The nanobody covered a mixed surface on the bacterial NGG1p interacting factor NIF3: parts of helices and strands, and loops bearing aromatic, proline and acidic residues. All structures and binding effects described here were computed, and none were measured.

Target sequence: MYKFVFFIPEEYKENMKKSLFEAGAGKYENYDMCSFEVKGTGQFRPLTGSDPFLGKTGEMETVAEYRIEMLCSAEYIENVVEILLKEHPYEEPAYEIYKVYDKRIFQN

Starting nanobody: QWQLVESGGGLVQAGGSLRLSCTASGFPVSSFTMGWYRQTAGNEREWVAFIKTSGITNYADSVKGRFTISRDNAKNTVYLQMNSLKPEDTAVYYCATLDGEWFFSRIYWGQGTPVTVSS

A model of the two together, with the target as the first chain:
């Protein structure tokens, strides 16, 4: 069982979620299309030698994006990542995969 | 210095077609996801289409099946072929590069080219 986490601008997030659900993410017991999302603010300060396209050296920058989380079984995780990489507007989209236990292994 | 210059906008009758061009200078269009956006008066810019470096394309639902984004790397140019135009497609159309990470998102914009679709 994995927790799949990715970041995406608001205008693309609903189409992305739909594609990832169809690829097998967000299934848990007798539920599907399961996700959690939060609007966040990213920040960074470019340093000397950074890509000049990323902003001005020494100035704090901020950007709004959504953090989206889905559970995903091992059966689907490779396909889910493939769809994210194909359909995300960024060439190297930010995502993370956490190995998690199903909480039910601690019951009884 | 990076520059994006759009052209090909104008007045067209409903049901007609128009092809927009976006020529880049200072960087190759083959190295970035390139996109088209549009803005109507009083509204935020909305995404229309993008093309990834791999050649994979994606479209907003409102234009799917009518618009086609393409790229000519030799001319350093991105195109938007707009068919079956409707009055609601009237907007200023902008070419853009897209880039981002988990803590930033950046869009580099062109100047825009106006499109008017008359009924």
């Amino acid at each position: 069982m994995y927790k799949f986490v990715f970041f995406i601008p608001e205008e693309y997030k609903e189409n992305m979620k739909k594609s990832l659900f169809e690829a097998g993410a967000g299934k848990y017991e007798n539920y599907d299309m399961c996700s959690f999302e939060v609007k966040g603010t990213g920040q960074f300060r470019p340093l000397t030698g950074s890509d000049p396209f990323l902003g001005k050296t020494g100035e704090m920058e901020t950007v709004a994006e959504y953090r989206i989380e889905m559970l995903c079984s091992a059966e689907y995780i490779e396909n889910v990542v493939e769809i994210l990489l194909k359909e995300h507007p960024y060439e190297e989209p930010a995502y993370e995969i956490y190995k998690v236990y199903d909480k039910r292994i601690f019951q009884n | 210095q990076w520059q994006l210059v759009e052209s090909g906008g104008g007045l067209v009758q409903a049901g007609g077609s128009l092809r927009l061009s976006c020529t880049a200078s200072g960087f190759p269009v083959s190295s970035f996801t390139m996109g088209w956006y549009r803005q109507t008066a009083g509204n935020e810019r909305e995404w229309v289409a993008f093309i990834k470096t791999s050649g994979i394309t994606n479209y907003a639902d409102s234009v799917k099946g009518r618009f086609t984004i393409s790229r000519d790397n030799a001319k350093n140019t991105v195109y938007l072929q707009m068919n079956s135009l409707k009055p609601e497609d009237t907007a200023v159309y902008y070419c853009a590069t897209l880039d981002g990470e988990w803590f930033f998102s950046r869009i580099y914009w062109g100047q825009g080219t106006p499109v008017t679709v008359s009924s």

Each step mutated the template, meaning the best design up to that point.

## Step 1: Across the CDRs

Thr33→Ile + Phe50→Pro + Gly100→Asp + Ser105→Thr had a strongly negative predicted effect and was discarded. The variant could not be placed reliably on the target. Thr33 had hydrogen-bonded to target Pro89 and Glu91, and Phe50 had rested against target Tyr12, His88 and Pro89. Losing that hydroxyl and ring may have mattered, but no mutation was isolated.

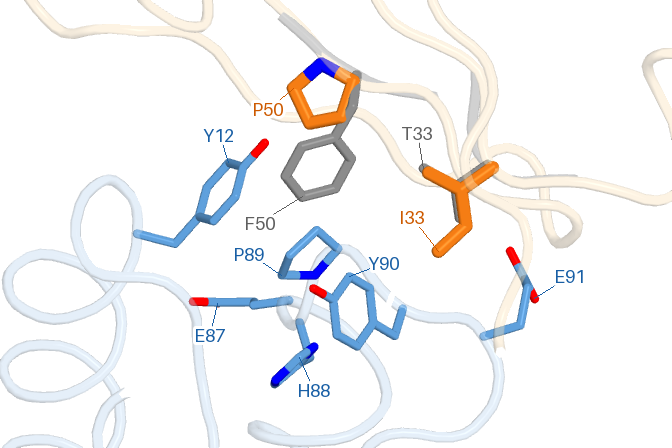
Thr33→Ile + Phe50→Pro laid onto the earlier pose, with old side chains gray, new ones orange, and target residues including Tyr12, Pro89 and Glu91 blue. Here and below, any dashes link polar atoms that lie close in one sampled model; the description keeps to bonds found in a majority of the models.

## Step 2: Position 105

Ser105→Phe left computed binding about level, so serine stayed. A hydrogen bond to target Tyr90 gave way to packing against target Pro9, Val63 and Tyr90, apparently an even trade.

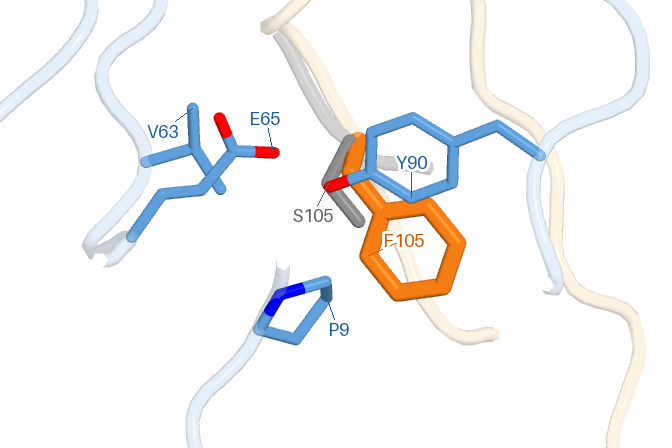
Ser105→Phe beside target Pro9, Val63 and Tyr90.

## Step 3: Position 101

With Glu101→Arg, the modelled interaction got much stronger, and the variant became the template. The CDR3 glutamate had only grazed target Glu65, Tyr90 and Ala94, whereas arginine formed a salt bridge with target Asp51. Binder Trp102 also gained backbone-to-backbone hydrogen bonds with target Glu92 and Ala94. Reversing the charge probably relieved repulsion from this acidic surface and let the loop settle.

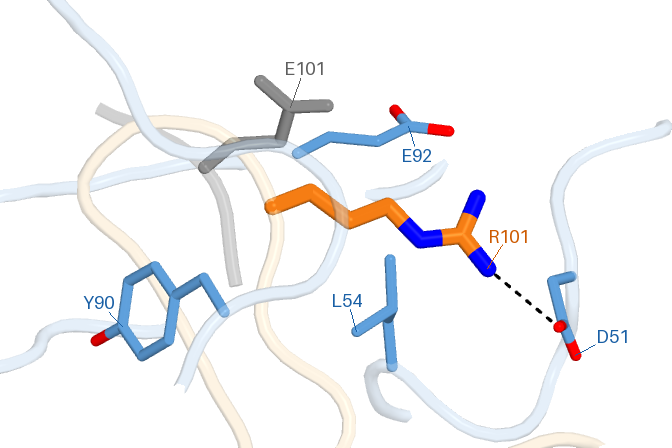
Glu101→Arg near target Asp51, Tyr90 and Glu92.

## Step 4: Position 102

The predicted effect of Trp102→Leu was neutral, and the template stood. Both residues lay against target Ala94 and bonded to the backbone of target Glu92 and Ala94. Those bonds used the binder's main chain, which may explain why the large ring was dispensable.

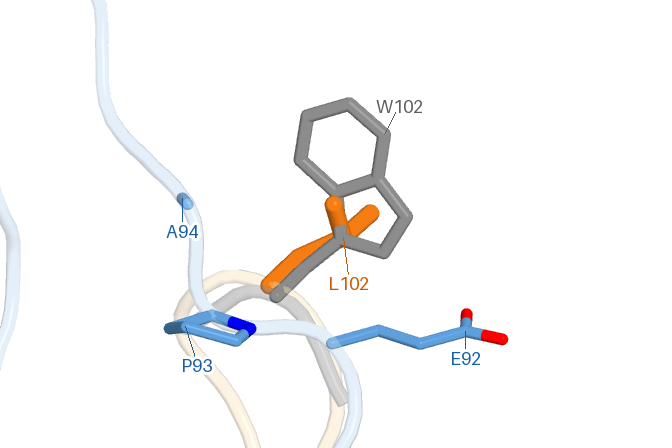
Trp102→Leu alongside target Glu92, Pro93 and Ala94.

## Step 5: CDR1 and CDR3

Phe32→Ile + Thr33→Arg + Asp99→Phe + Phe103→Ile sent computed binding down and was not kept. Binder position 33 exchanged its hydrogen bonds to target Pro89 and Glu91 for one to Tyr12. Ile103 still touched target Phe7 but lost Gly42. These losses may have outweighed the wider packing of Phe99 around target Phe53.

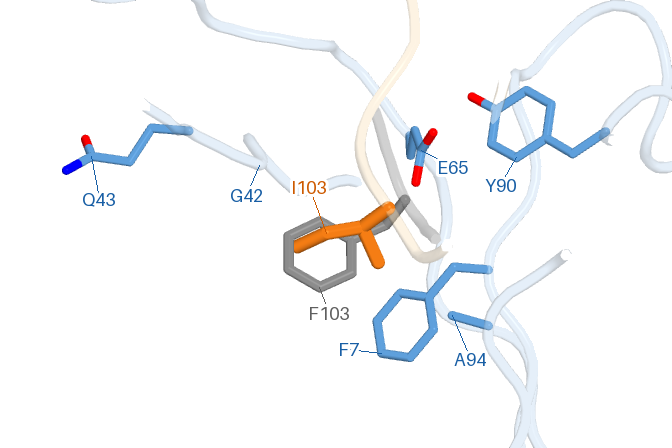
Phe103→Ile near target Phe7 and Gly42.

## Step 6: Positions 32 and 52

Phe32→Trp + Lys52→Gln made the nanobody far less likely to bind, by the model, and was dropped. No dependable pose emerged. Lys52 had donated hydrogen bonds to the target backbone at Leu85, His88 and Tyr90, an arrangement that shorter, neutral glutamine would probably struggle to match. The bulkier Trp32 could also have crowded target Phe53.

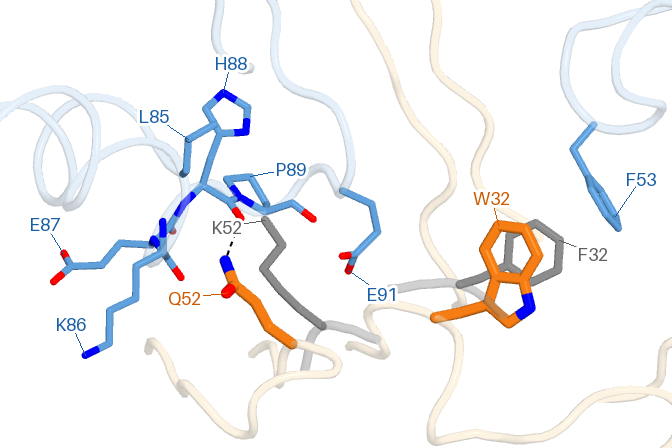
Phe32→Trp + Lys52→Gln with target Phe53, Leu85 and His88.

## Step 7: Positions 54 and 56

After Ser54→Asn + Ile56→Phe, computed binding went up sharply, and both mutations entered the template. Ser54 had lacked a steady partner, but the longer asparagine reached the backbone of target Lys86. Packing at binder position 56 moved from target Lys86 to Glu87, while binder Asn58 switched from target Glu87 to Asn15. CDR2 seemed to fit better, though the credit could not be divided.

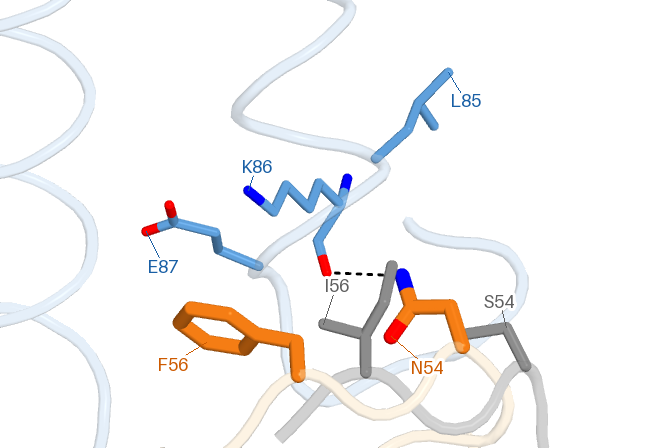
Ser54→Asn + Ile56→Phe beside target Lys86 and Glu87.

## Step 8: Positions 50 and 52

Phe50→Met + Lys52→Asp greatly weakened the modelled interaction and was rejected. The binding geometry became uncertain. Aspartate could not donate the hydrogen bonds that lysine had given to the target's carbonyls, and might have repelled them. Removing the ring that lay on target Tyr12 and Pro89 may have added to the cost.

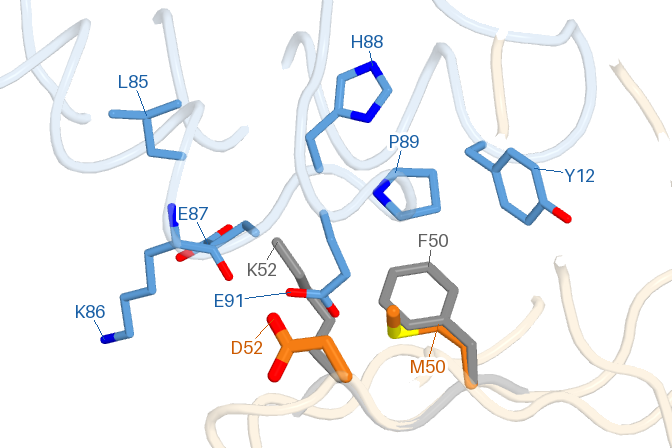
Phe50→Met + Lys52→Asp laid onto the earlier pose, near target Tyr12, His88 and Pro89.

## Step 9: Positions 50 and 105

For Phe50→His + Ser105→Arg, the predicted effect was negative, leaving the template unchanged. His50 still met target Tyr12 and Pro89. Arg105 gained a salt bridge with target Glu11, but both it and binder Lys52 lacked the earlier hydrogen bonds to target Tyr90. Those losses, or the more polar ring, may have outweighed the new charge pair.

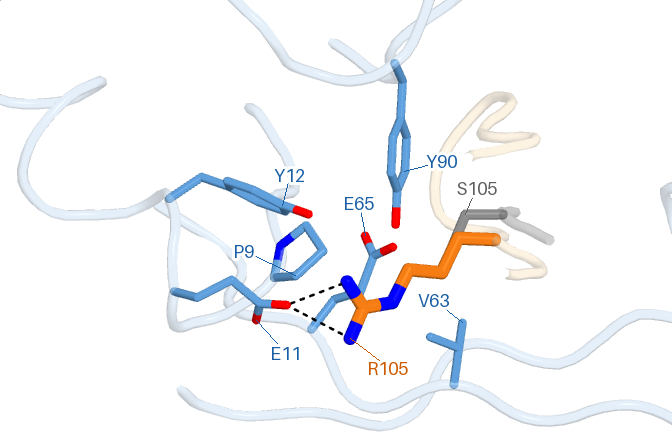
Ser105→Arg among target Pro9, Glu11, Val63 and Tyr90.

## Step 10: Position 53

Thr53→Arg made no clear difference to computed binding and was not adopted here. Threonine's side-chain hydrogen bond to target Glu91 disappeared, while the backbone bond and packing remained. A positive charge near the glutamate perhaps compensated.

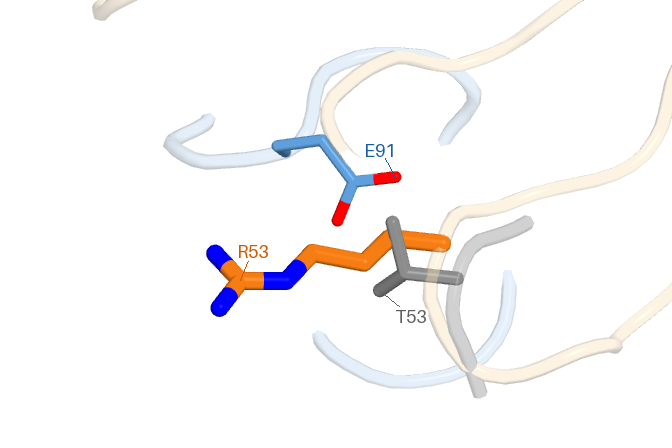
Thr53→Arg next to target Glu91.

## Step 11: CDR2 and CDR3

Thr53→Arg + Trp102→Leu + Phe103→Tyr + Ile107→Tyr had a positive predicted effect and gave the next template. Unlike isoleucine, which had no lasting contact, Tyr107 hydrogen-bonded to target Tyr12. Tyr103 stayed against target Phe7, and the backbones of binder Gly100 and Phe104 gained bonds to target Glu91 and Glu65, respectively. Arg53 and Leu102 had each been neutral alone, which pointed toward the tyrosines or a combined effect.

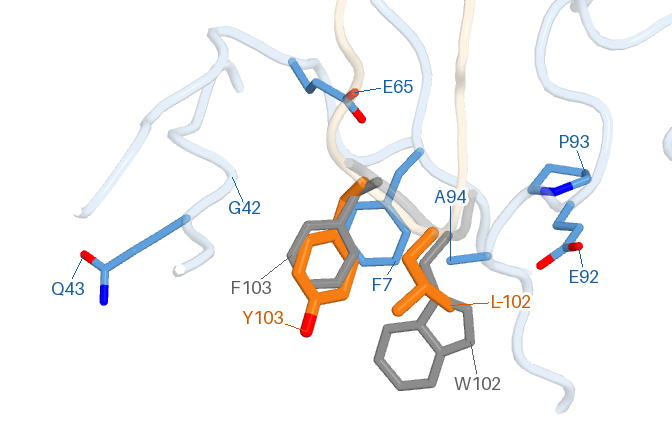
Trp102→Leu + Phe103→Tyr near target Phe7, Glu65, Glu92 and Ala94.

## Step 12: Positions 103 and 105

With Tyr103→Gln + Ser105→Phe, the modelled interaction got weaker, and neither mutation was retained. Gln103 still touched target Phe7, and Phe105 again traded a hydrogen bond for packing. However, binder Leu102 stopped packing against target Ala94, and binder Phe104 lost target Val63 and Glu65. Since Phe105 had been tolerated on an earlier template, losing the ring at 103 was the likelier cause.

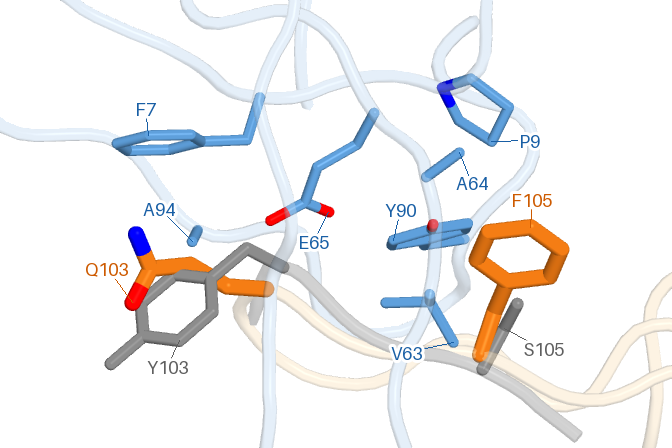
Tyr103→Gln + Ser105→Phe with target Phe7, Pro9, Val63 and Tyr90.

## Step 13: Position 58

Asn58→Ser left the nanobody about as likely to bind, by the model, and asparagine remained. Serine preserved the hydrogen bond to target Asn15 without packing against it, suggesting that this packing contributed little.

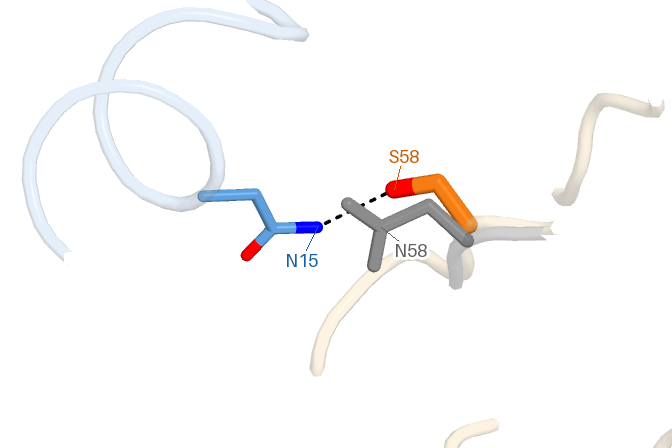
Asn58→Ser beside target Asn15.

## Step 14: Position 106

Arg106→Leu was neutral in its predicted effect and was not carried forward. Arginine had lain against target Phe44 and Pro46 and formed a salt bridge with Glu61. Leucine contacted target Phe44, Leu54 and Glu61, so nonpolar packing seemed able to replace the charge pair.

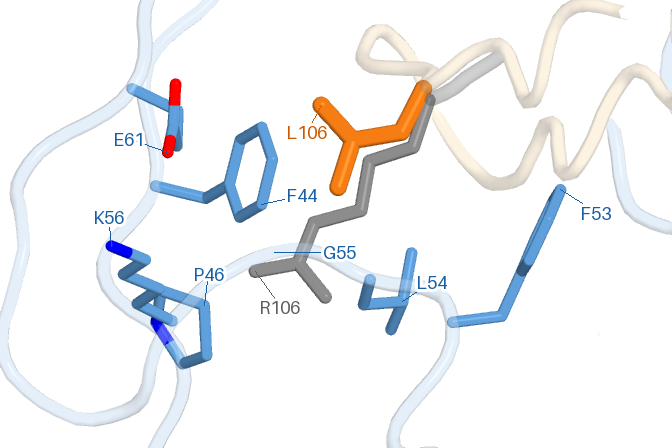
Arg106→Leu among target Phe44, Pro46, Leu54 and Glu61.

## Step 15: Positions 56 and 103

Phe56→Ile + Tyr103→Phe, both returns to starting residues, lowered computed binding and were set aside. Ile56 shifted back from target Glu87 to Lys86, and binder Asn54 lost its bond to that lysine's backbone. Phe103 kept its contact with target Phe7, so the disturbance in CDR2 offered the more plausible explanation.

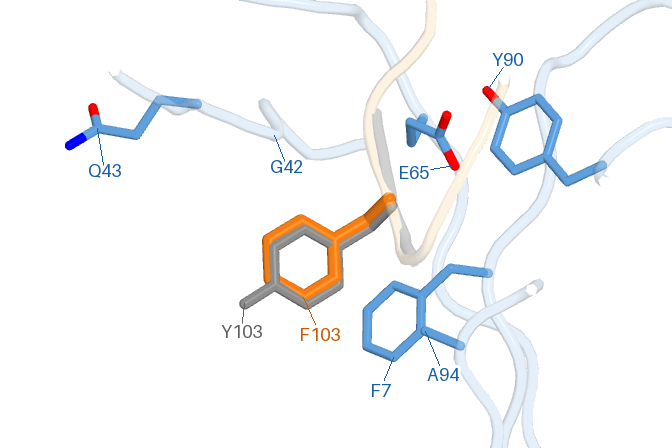
Tyr103→Phe near target Phe7 and Glu65.

## Step 16: Positions 54 and 104

Asn54→Tyr + Phe104→Tyr made binding less likely, by the model, and the template held. Tyr54 lost the bond to target Lys86 and found no stable replacement. Tyr104 kept target Phe44 but lost Val63 and Glu65, while bonds from binder Thr33 and Arg53 to target Glu91 also vanished. Either larger side chain may have displaced its loop.

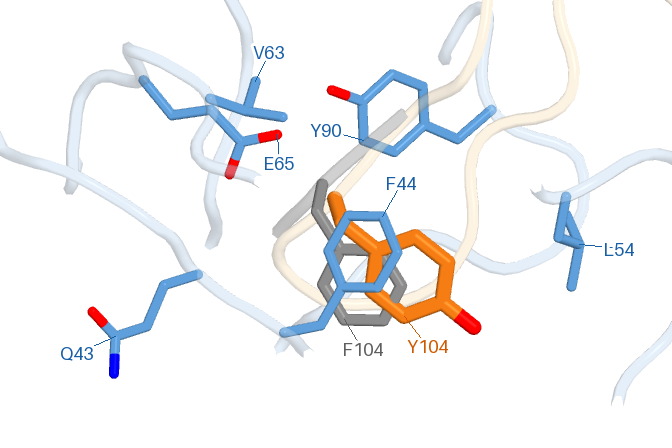
Phe104→Tyr beside target Phe44, Val63 and Glu65.

## Step 17: Positions 52, 56, 98 and 102

Under Lys52→Asn + Phe56→Arg + Leu98→Trp + Leu102→Val, computed binding fell steeply, and the variant was discarded. Without a trustworthy pose, its contacts could not be read. Losing the lysine's bonds to the target backbone was again a suspect, though tryptophan might also have crowded target Pro89 and Tyr90, where Leu98 had sat.

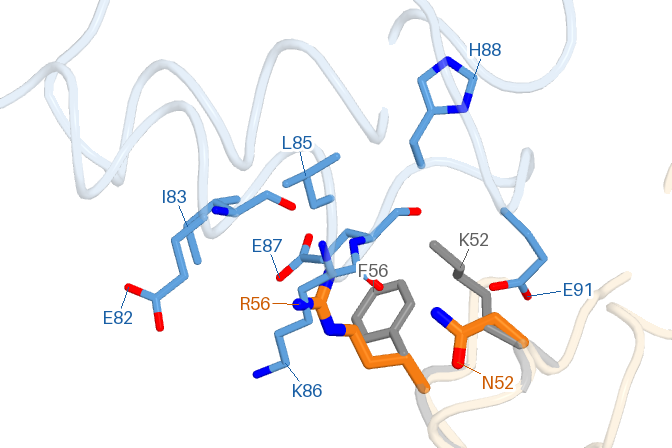
Lys52→Asn + Phe56→Arg laid onto the earlier pose, near target Leu85, Lys86, Glu87 and His88.

## The resulting design

The best design was the template from step 11, predicted to bind far better than the start. It carried Thr53→Arg + Ser54→Asn + Ile56→Phe + Glu101→Arg + Trp102→Leu + Phe103→Tyr + Ile107→Tyr.

Final nanobody: QWQLVESGGGLVQAGGSLRLSCTASGFPVSSFTMGWYRQTAGNEREWVAFIKRNGFTNYADSVKGRFTISRDNAKNTVYLQMNSLKPEDTAVYYCATLDGRLYFSRYYWGQGTPVTVSS

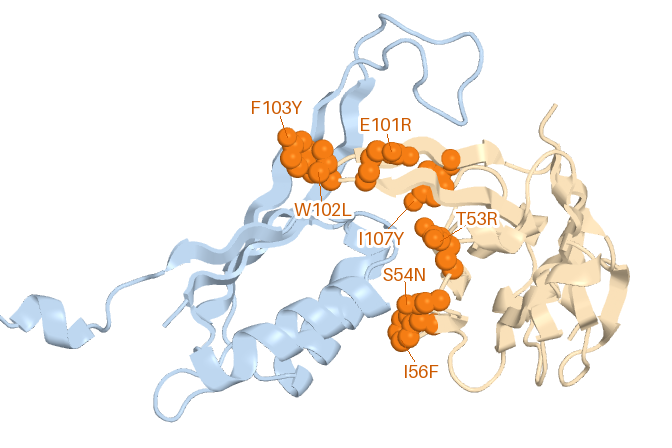
The final complex, with the target pale blue, the binder pale orange, and side chains that differ from the start as orange spheres.

## What this target wanted

The predictions favored a binder that hydrogen-bonded to the target backbone between Leu85 and Ala94. Binder Lys52, Thr33 and Asn54 supplied side-chain donors, while the main chain at 100 and 102 paired with the same stretch. Aromatic residues accompanied them: binder Phe50 on target Tyr12 and Pro89, Phe56 on target Glu87, Tyr103 on target Phe7, Phe104 on target Phe44, and Tyr107 bonded to target Tyr12. The clearest single preference was arginine over glutamate at binder position 101, although its salt bridge did not persist in the final model.

Binder positions 53, 58, 102, 105 and 106 each tolerated the substitution tried alone. The predictions argued most against replacing Lys52, and also against changing Thr33 or Phe50, removing the ring at 103, or disturbing the Asn54 and Phe56 pair. Each of those warnings came from combined mutations and so remained an inference.